# A nanobody against a bacterial core-binding domain

The target is a bacterial core-binding (CB) domain-containing protein, and the 92 residues used here may represent just one domain of it.

Target sequence: MRAFRSDVLGFDAWCRGRGEQTVPARPEAIAAFLKDRGEKGAAPTWLARRKASLAKLHRLCRLPDPTVDDLVKLTLAALRREKGVAQKQAQP

The site is built from helices and neighbouring loops. Near the target's N terminus, F4, V8 and L9 offer nonpolar surface alongside the charged R5 and D12. A loop supplies Q21, T22 and V23, while a later stretch mixes the nonpolar L57, L60, C61 and L63 with the basic K56, R59 and R62. The binder is a nanobody of 116 residues.

Starting sequence: QVQLQESGGGLVQAGGSLRLSCVASGRTFRPAVVVWFRQAPGKERKFVAAIIFTLRYYAESVKGRFTISRDNAKNTVHLQMNSLKPEDTAVYYCHSVLDETDGEYWGKGTQVTVSS

A model of the two together, with the target as the first chain:
């Protein structure tokens, strides 16, 4: 509950600064949040935990899970590629 | 063992108000998450409002008309429903997560009927 509480409150603060709703969250808001934190240096594991907490939040409210949207999945995949592919990528 | 109980439903004219309450039997009711849902006849159960830690959230259809609150002195969560419309007619359910060891709990529902 403490990690979940912290993750929810952190996303809520980010949403309030941008006029977004925390629950139900738009997939675009979640993708923007993950991208913003990733560009500021958040590790892929940190981003994955926030995604999991937001999925849990919507599950507890019995709302559709916005984190399964392709926009969120593709955003995370792109951030992972930027961090991991730089060492492995020899050719596109 | 914890059971949730909703109360405060009934028949009301359009434009009127009702106040629903959700309590747990037995011990202190200090849930981390409380969500109100409603189910109209022939429809799926839908989200209405939530209180999550200190944060409150509402479905667009009820924003400005419904207010969720917690009364710590009485260990009760309330749903104040104002400016009621016939489309608000439904069975209203309280759902909560009390703490990590207790799991999730549902009430049996309370009927709200709004006549035009």
């Amino acid at each position: 509950m403490r990690a979940f509480r912290s993750d929810v409150l952190g996303f809520d603060a980010w949403c309030r600064g941008r006029g977004e709703q925390t629950v139900p969250a738009r997939p675009e808001a979640i993708a923007a949040f993950l991208k913003d934190r990733g560009e500021k240096g958040a590790a892929p594991t940190w981003l994955a935990r926030r995604k999991a907490s937001l999925a849990k939040l919507h599950r507890l409210c019995r709302l559709p899970d916005p984190t399964v949207d392709d926009l969120v999945k593709l955003t995370l995949a792109a951030l992972r590629r930027e961090k991991g592919v730089a060492q492995k990528q020899a050719q596109p | 063992q914890v059971q949730l109980q909703e109360s405060g439903g009934g028949l009301v004219q359009a434009g009127g108000s009702l106040r629903l309450s959700c309590v747990a039997s037995g011990r202190t009711f200090r849930p981390a998450v409380v969500v109100w849902f409603r189910q109209a006849p022939g429809k799926e159960r839908k989200f209405v409002a939530a209180i999550i830690f200190t944060l409150r959230y509402y479905a667009e259809s009820v924003k400005g008309r419904f207010t969720i609150s917690r009364d710590n002195a009485k260990n009760t969560v309330h749903l104040q429903m104002n400016s009621l419309k016939p489309e608000d007619t439904a069975v209203y359910y309280c759902h909560s997560v009390l703490d990590e060891t207790d799991g999730e709990y549902w009430g049996k529902g309370t009927q709200v009927t709004v006549s035009s």

All structures and outcomes here are computed rather than measured, with effects on binding inferred from models of the complex. Residues are numbered sequentially along each chain, without an antibody numbering scheme.

At the start, the binder's CDR2 loop places I52, F53, L55 and Y57 against the target. Its framework residues F37, F47 and W106 cover the target from C61 to L63, and E104 in CDR3 forms salt bridges with target R59 and R62. Each candidate is made from, and compared with, the best design so far, called the parent sequence.

## Candidate 1: A50Y/F53Y/V97R

In the parent sequence, A50 grazes target C61, F53 lies against target F4, R5 and V8, and V97 just reaches target L60. With all three replaced, predicted binding is reduced, and the changes are dropped. The model finds no reliable placement for this binder. The much larger side chains at 50 and 97 may crowd the interface, but no single change can be blamed.

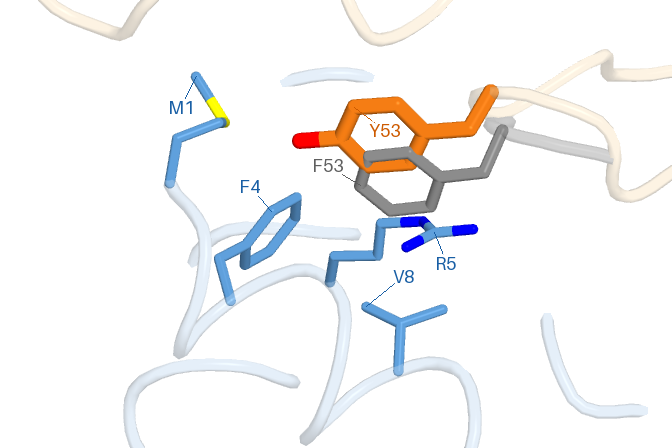
F53Y is shown with target M1, F4, R5 and V8, with the old side chain gray, the new one orange and target residues blue. Throughout, dashed lines are the polar contacts of just the one model drawn; the text goes by what most predictions agree on, which may be fewer bonds.

## Candidate 2: F53L

This change removes the CDR2 ring that covers target F4, R5 and V8. The candidate is less likely to bind, by the model, and is set aside. Leucine keeps the contact with target R5 and reaches L9 but loses F4 and V8, suggesting that it covers this helix less well than the ring does.

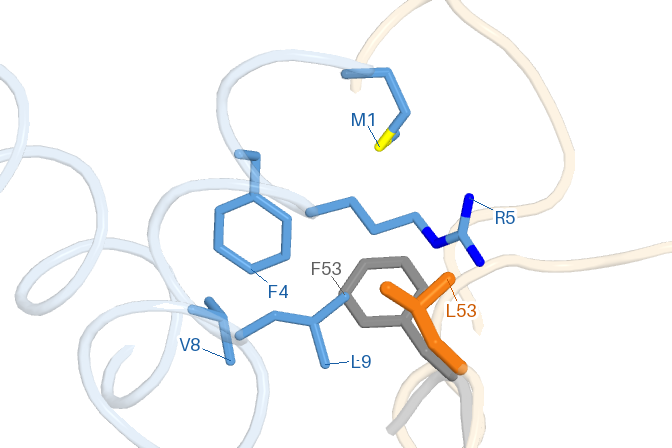
F53L is shown beside target M1, F4, R5, V8 and L9.

## Candidate 3: Y57F

Binder Y57 rests on target T22 and V23 and forms a hydrogen bond to target D12. Without its hydroxyl, predicted binding is improved, and Y57F enters the parent sequence. Phenylalanine retains both loop contacts, although the hydrogen bond disappears and binder V35 loses its contact with target C61. The bond may have been worth less than the cost of stripping water from its polar partners.

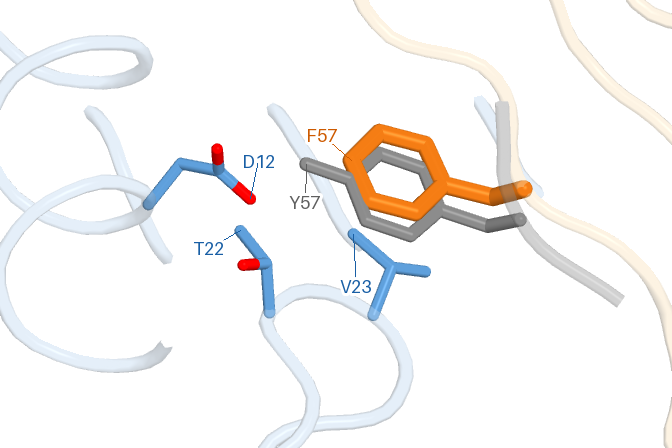
Y57F is shown with target D12, T22 and V23.

## Candidate 4: V35W/F53M/F57S

V35 in CDR1 lightly touches target L60, F53 meets target M1, F4, R5 and V8, and F57 covers target T22 and V23. Predicted binding is greatly reduced, so the parent sequence stands. No dependable pose emerges. Removing two contacting rings while adding a bulky tryptophan could disturb the fit in several places.

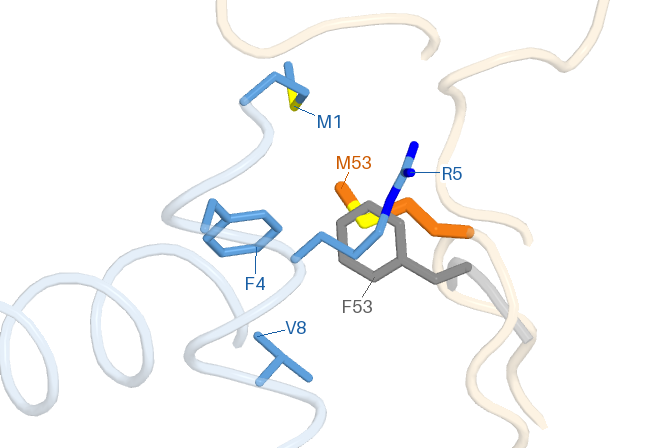
F53M is shown with target M1, F4, R5 and V8.

## Candidate 5: A32R/F53W/L55N

All three positions face the target's N-terminal region: A32 in CDR1 touches its M1, F53 its M1, F4, R5 and V8, and L55 its L9 and D12. By the model, this candidate is far less likely to bind, and it is discarded. In a shifted pose, W53 lies on target R5, V8 and L9, and N55 hydrogen-bonds to target D12. R32 comes close to target R5, so repulsion between positive charges may contribute, as may lost packing at binder F47 and I52.

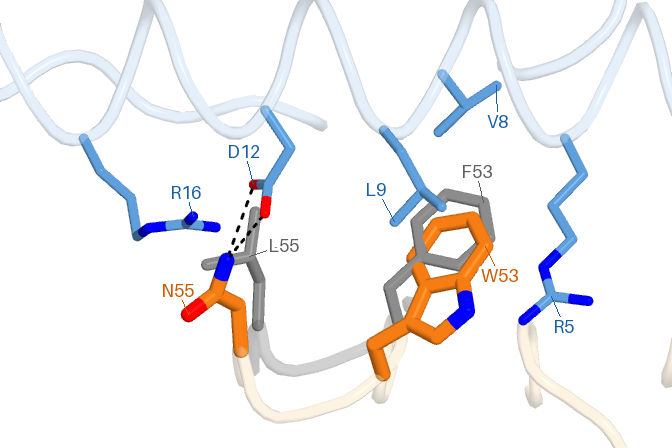
F53W and L55N are shown with target R5, V8, L9, D12 and R16, with the old binder laid onto the new pose.

## Candidate 6: F53Y

Here the only change is a hydroxyl added to the ring that contacts target M1, F4, R5 and V8. Predicted binding is essentially unchanged, and F53 stays. Tyrosine touches only target F4 and R5, while binder V35 regains target C61. These differences may offset one another.

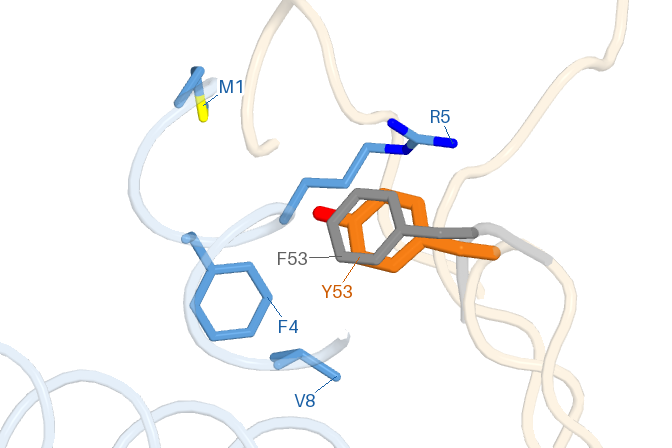
F53Y is shown against target M1, F4, R5 and V8.

## Candidate 7: F29S/V33I/E100D

F29 and V33 in CDR1 make no consistent contact with the target, and E100 in CDR3 only brushes target M1. The combination is more likely to bind, by the model, and all three changes are carried forward. I33 now reaches target F4, whereas S29 and D100 have no stable contacts. Isoleucine's extra carbon plausibly fills a nonpolar gap, though its effect is not isolated.

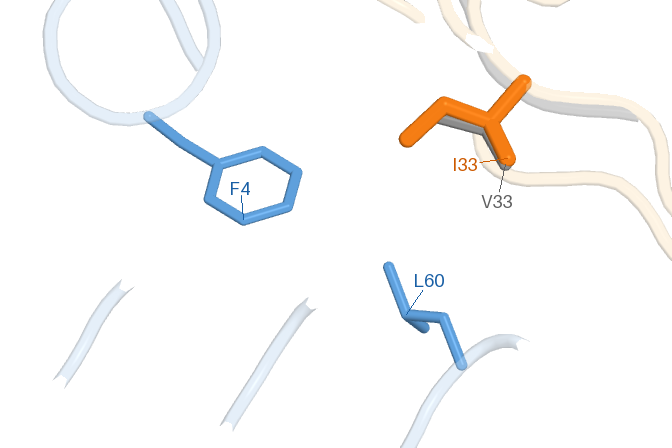
V33I is shown with target F4 and L60.

## Candidate 8: F57W/D99I/D102Y

F57 sits on target T22 and V23; in CDR3, D99 grazes target M1 and D102 forms a salt bridge with target K56. Replacing them sharply reduces predicted binding, and none of the changes is kept. W57 retains only target V23, I99 remains marginal, and Y102 hydrogen-bonds to target K56 while lying against it and L60. The salt bridge from binder E104 to target R59 also disappears, so weaker charge pairing may combine with an awkward fit for tryptophan.

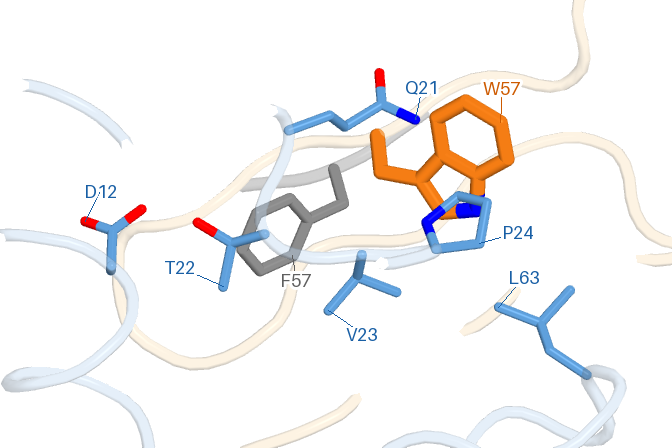
F57W is shown among target D12, Q21, T22, V23, P24 and L63.

## Candidate 9: F53Y

The tyrosine change recurs, now alongside I33, at a position still touching target M1, F4, R5 and V8. The candidate is about as likely to bind as the parent sequence, by the model, and is not adopted. Y53 again contacts target F4 and R5, and binder D102 loses its salt bridge to target K56. The hydroxyl appears to offer no net benefit.

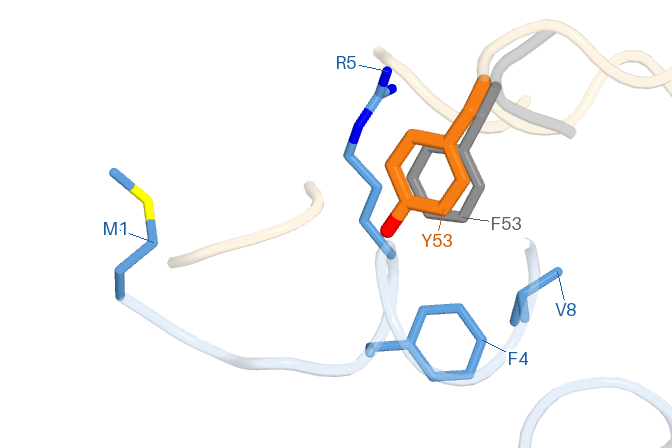
F53Y is shown near target M1, F4, R5 and V8.

## Candidate 10: I33V/L55Y

I33 contacts target F4, and L55 lies against target L9 and D12. Predicted binding falls steeply with this pair, leaving the parent sequence in place. The model cannot position the binder with confidence. Valine may give up the contact with target F4, and tyrosine may be too large beside the helix, but neither explanation is tested alone.

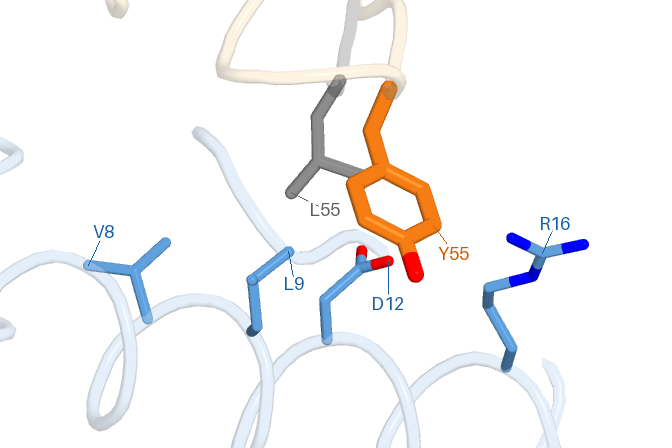
L55Y is shown with target V8, L9, D12 and R16.

## Candidate 11: L55A/V97E

These changes shorten the leucine touching target L9 and D12 and put a charge where V97 meets target L60. Predicted binding is about the same, and the parent sequence is retained. A55 scarcely reaches its former partners, while E97 still lies on target L60. Binder F57 gains contact with target D12, and the salt bridges to target K56 and R59 are lost. The contacts do not explain why these losses cost so little.

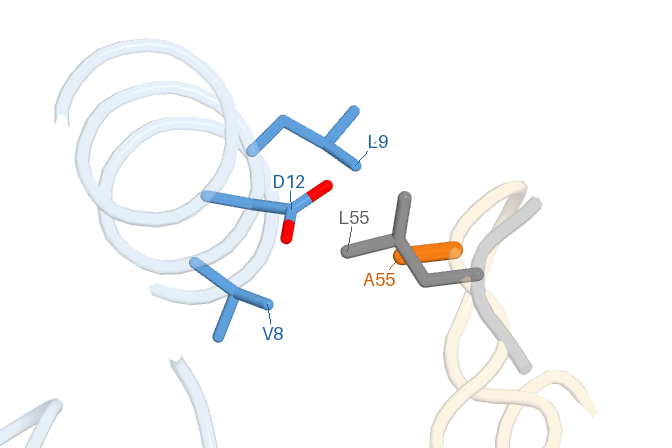
L55A is shown with target V8, L9 and D12.

## Candidate 12: L55I/F57T/H95F

L55 contacts target L9 and D12, F57 covers target T22 and V23, and H95 in CDR3 barely reaches target L60. Together the changes improve predicted binding and define a new parent sequence. I55 keeps leucine's partners, and F95 settles against target R62. T57 touches target Q21 and V23, with hydrogen bonds to Q21 and the V23 backbone.

Nearby packing rearranges: target C61 exchanges binder F37 and F47 for V35, and the salt bridge to target K56 is lost. Both threonine's hydrogen bonds and the new ring against arginine could contribute to the gain.

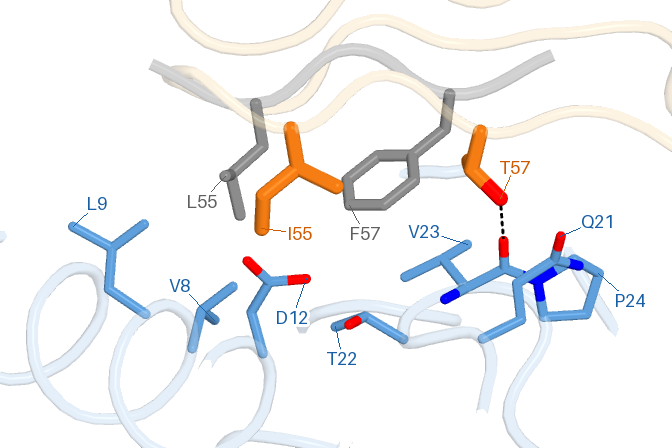
L55I and F57T are shown with target V8, L9, D12, Q21, T22, V23 and P24.

## Candidate 13: I52V/F95I/D99N

I52 spans target V23, L57 and C61, F95 meets target R62, and D99 touches target M1. The model leaves predicted binding roughly unchanged, so these changes go no further. V52 retains only target L57, I95 keeps target R62, and N99 just brushes target M1. Binder Y58 and K63 lose hydrogen bonds to target Q21, but new packing of binder F37 and E104 on target L63 and R62, respectively, may compensate.

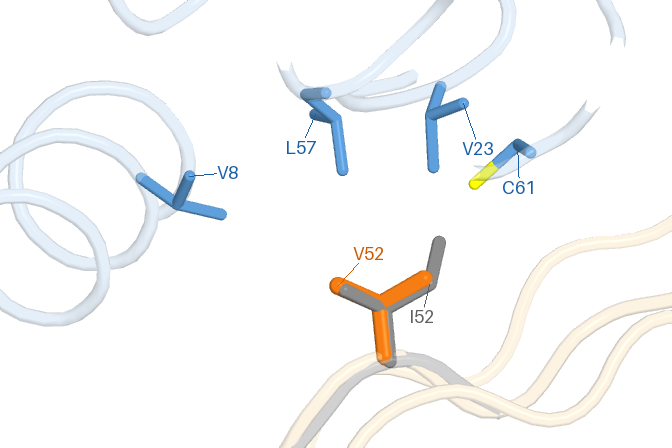
I52V is shown with target V8, V23, L57 and C61.

## Candidate 14: I52V/T57K/F95L

The same I52 and F95 contacts are in play, along with T57 and its hydrogen bonds to target Q21 and V23. This candidate is less likely to bind, by the model, and is dropped. V52 again touches only target L57, while L95 meets target C61 and R62. K57 lies along the target loop without threonine's hydrogen bonds, and those from binder Y58 and K63 also vanish. A looser hold on that loop is a plausible cause.

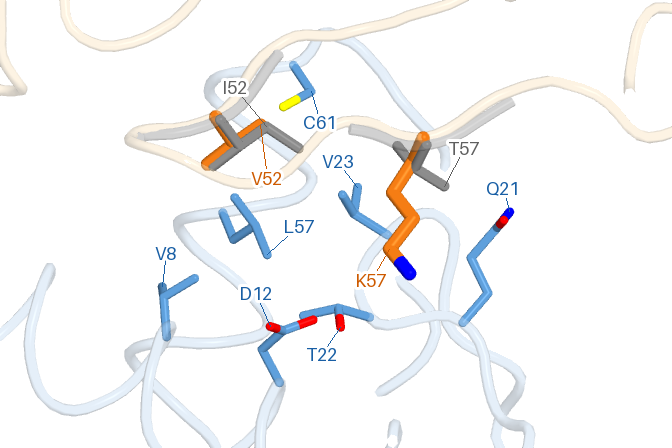
T57K and I52V are shown with target V8, D12, Q21, T22, V23, L57 and C61.

## Candidate 15: I55A/F95H

I55 rests against target L9 and D12, and F95 against target R62. With alanine and histidine in their places, predicted binding is greatly reduced, and the parent sequence stands. Both new residues make only glancing contacts. The pose shifts, adding a hydrogen bond from binder T54 to target R16 but costing packing at binder I33, F47 and I52. Since candidate 11 tolerates A55 with H95, their effect probably depends on surrounding residues, such as the F57 present there.

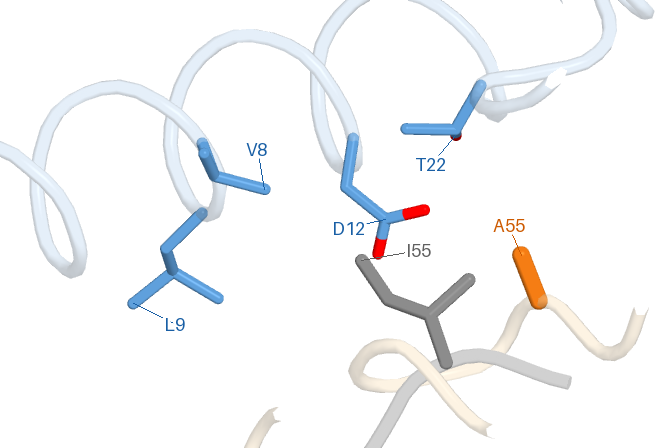
I55A is shown with target V8, L9, D12 and T22.

## Candidate 16: F53D/T57L

F53 covers target F4, R5 and V8, while T57 hydrogen-bonds to target Q21 and V23. Predicted binding is improved, and both changes are kept. The binder shifts, leaving D53 only lightly touching target R5 and L9 and placing the new leucine on target T22 and V23. Binder F37 and F47 regain target C61 and A32 meets target M1, although some other packing is lost. The benefit may come from this overall reseating, since D53 itself forms no salt bridge.

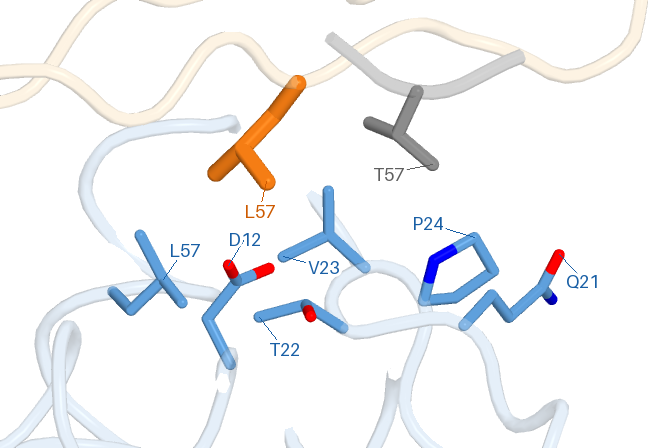
Binder T57L is shown with target D12, Q21, T22, V23, P24 and L57.

## The resulting design

Candidate 16 is the best overall and is far more likely to bind than the starting nanobody, by the model. It carries F29S/V33I/F53D/L55I/Y57L/H95F/E100D, and its interface is predicted with confidence.

Final sequence: QVQLQESGGGLVQAGGSLRLSCVASGRTSRPAIVVWFRQAPGKERKFVAAIIDTIRLYAESVKGRFTISRDNAKNTVHLQMNSLKPEDTAVYYCFSVLDDTDGEYWGKGTQVTVSS

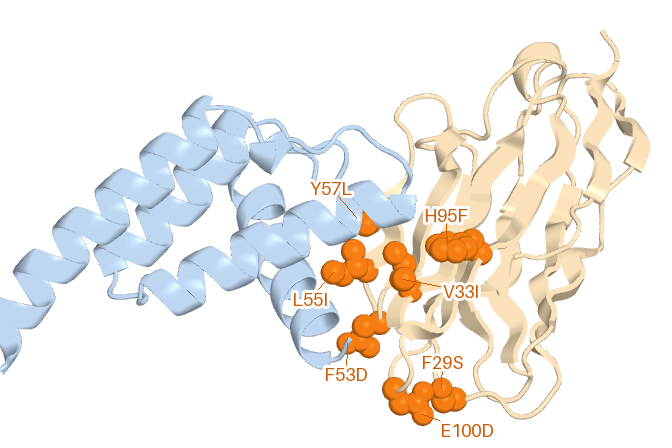
The final complex is shown with the target pale blue, the binder pale orange and the side chains that differ from the start as orange spheres.

## What this target wants from a binder

The predictions favor a broad nonpolar surface shared between framework and loops. In the final model, binder F37, F47 and W106 cover the target from C61 to L63, while F95 and V97 meet target L60. Binder I52 takes over the patch of target F4, R5 and V8 once covered by F53, and I55 lies against target V8, L9 and D12.

At binder position 57, the predictions favor packing against the loop around target V23. Phenylalanine outperforms tyrosine, and threonine and leucine each belong to improved combinations; serine, lysine and tryptophan appear only in poorer ones. Position 53 depends on context: phenylalanine and tyrosine fare alike and leucine worse, yet aspartate is accepted alongside T57L in a shifted pose.

Acidic CDR3 residues complement the target's arginines, with D99 paired to target R5 and E104 to target R59. Added positive charge deserves caution, although the final design tolerates binder R30 near target R5 and R45 near target R62. The predictions also disfavor the combinations that put large rings at binder positions 35, 50 or 55, or that remove packing at 55 and 95 together. Overall, they favor medium-sized nonpolar side chains in CDR2, aromatic support around target L60 to L63, and acidic partners for the nearby positive charges.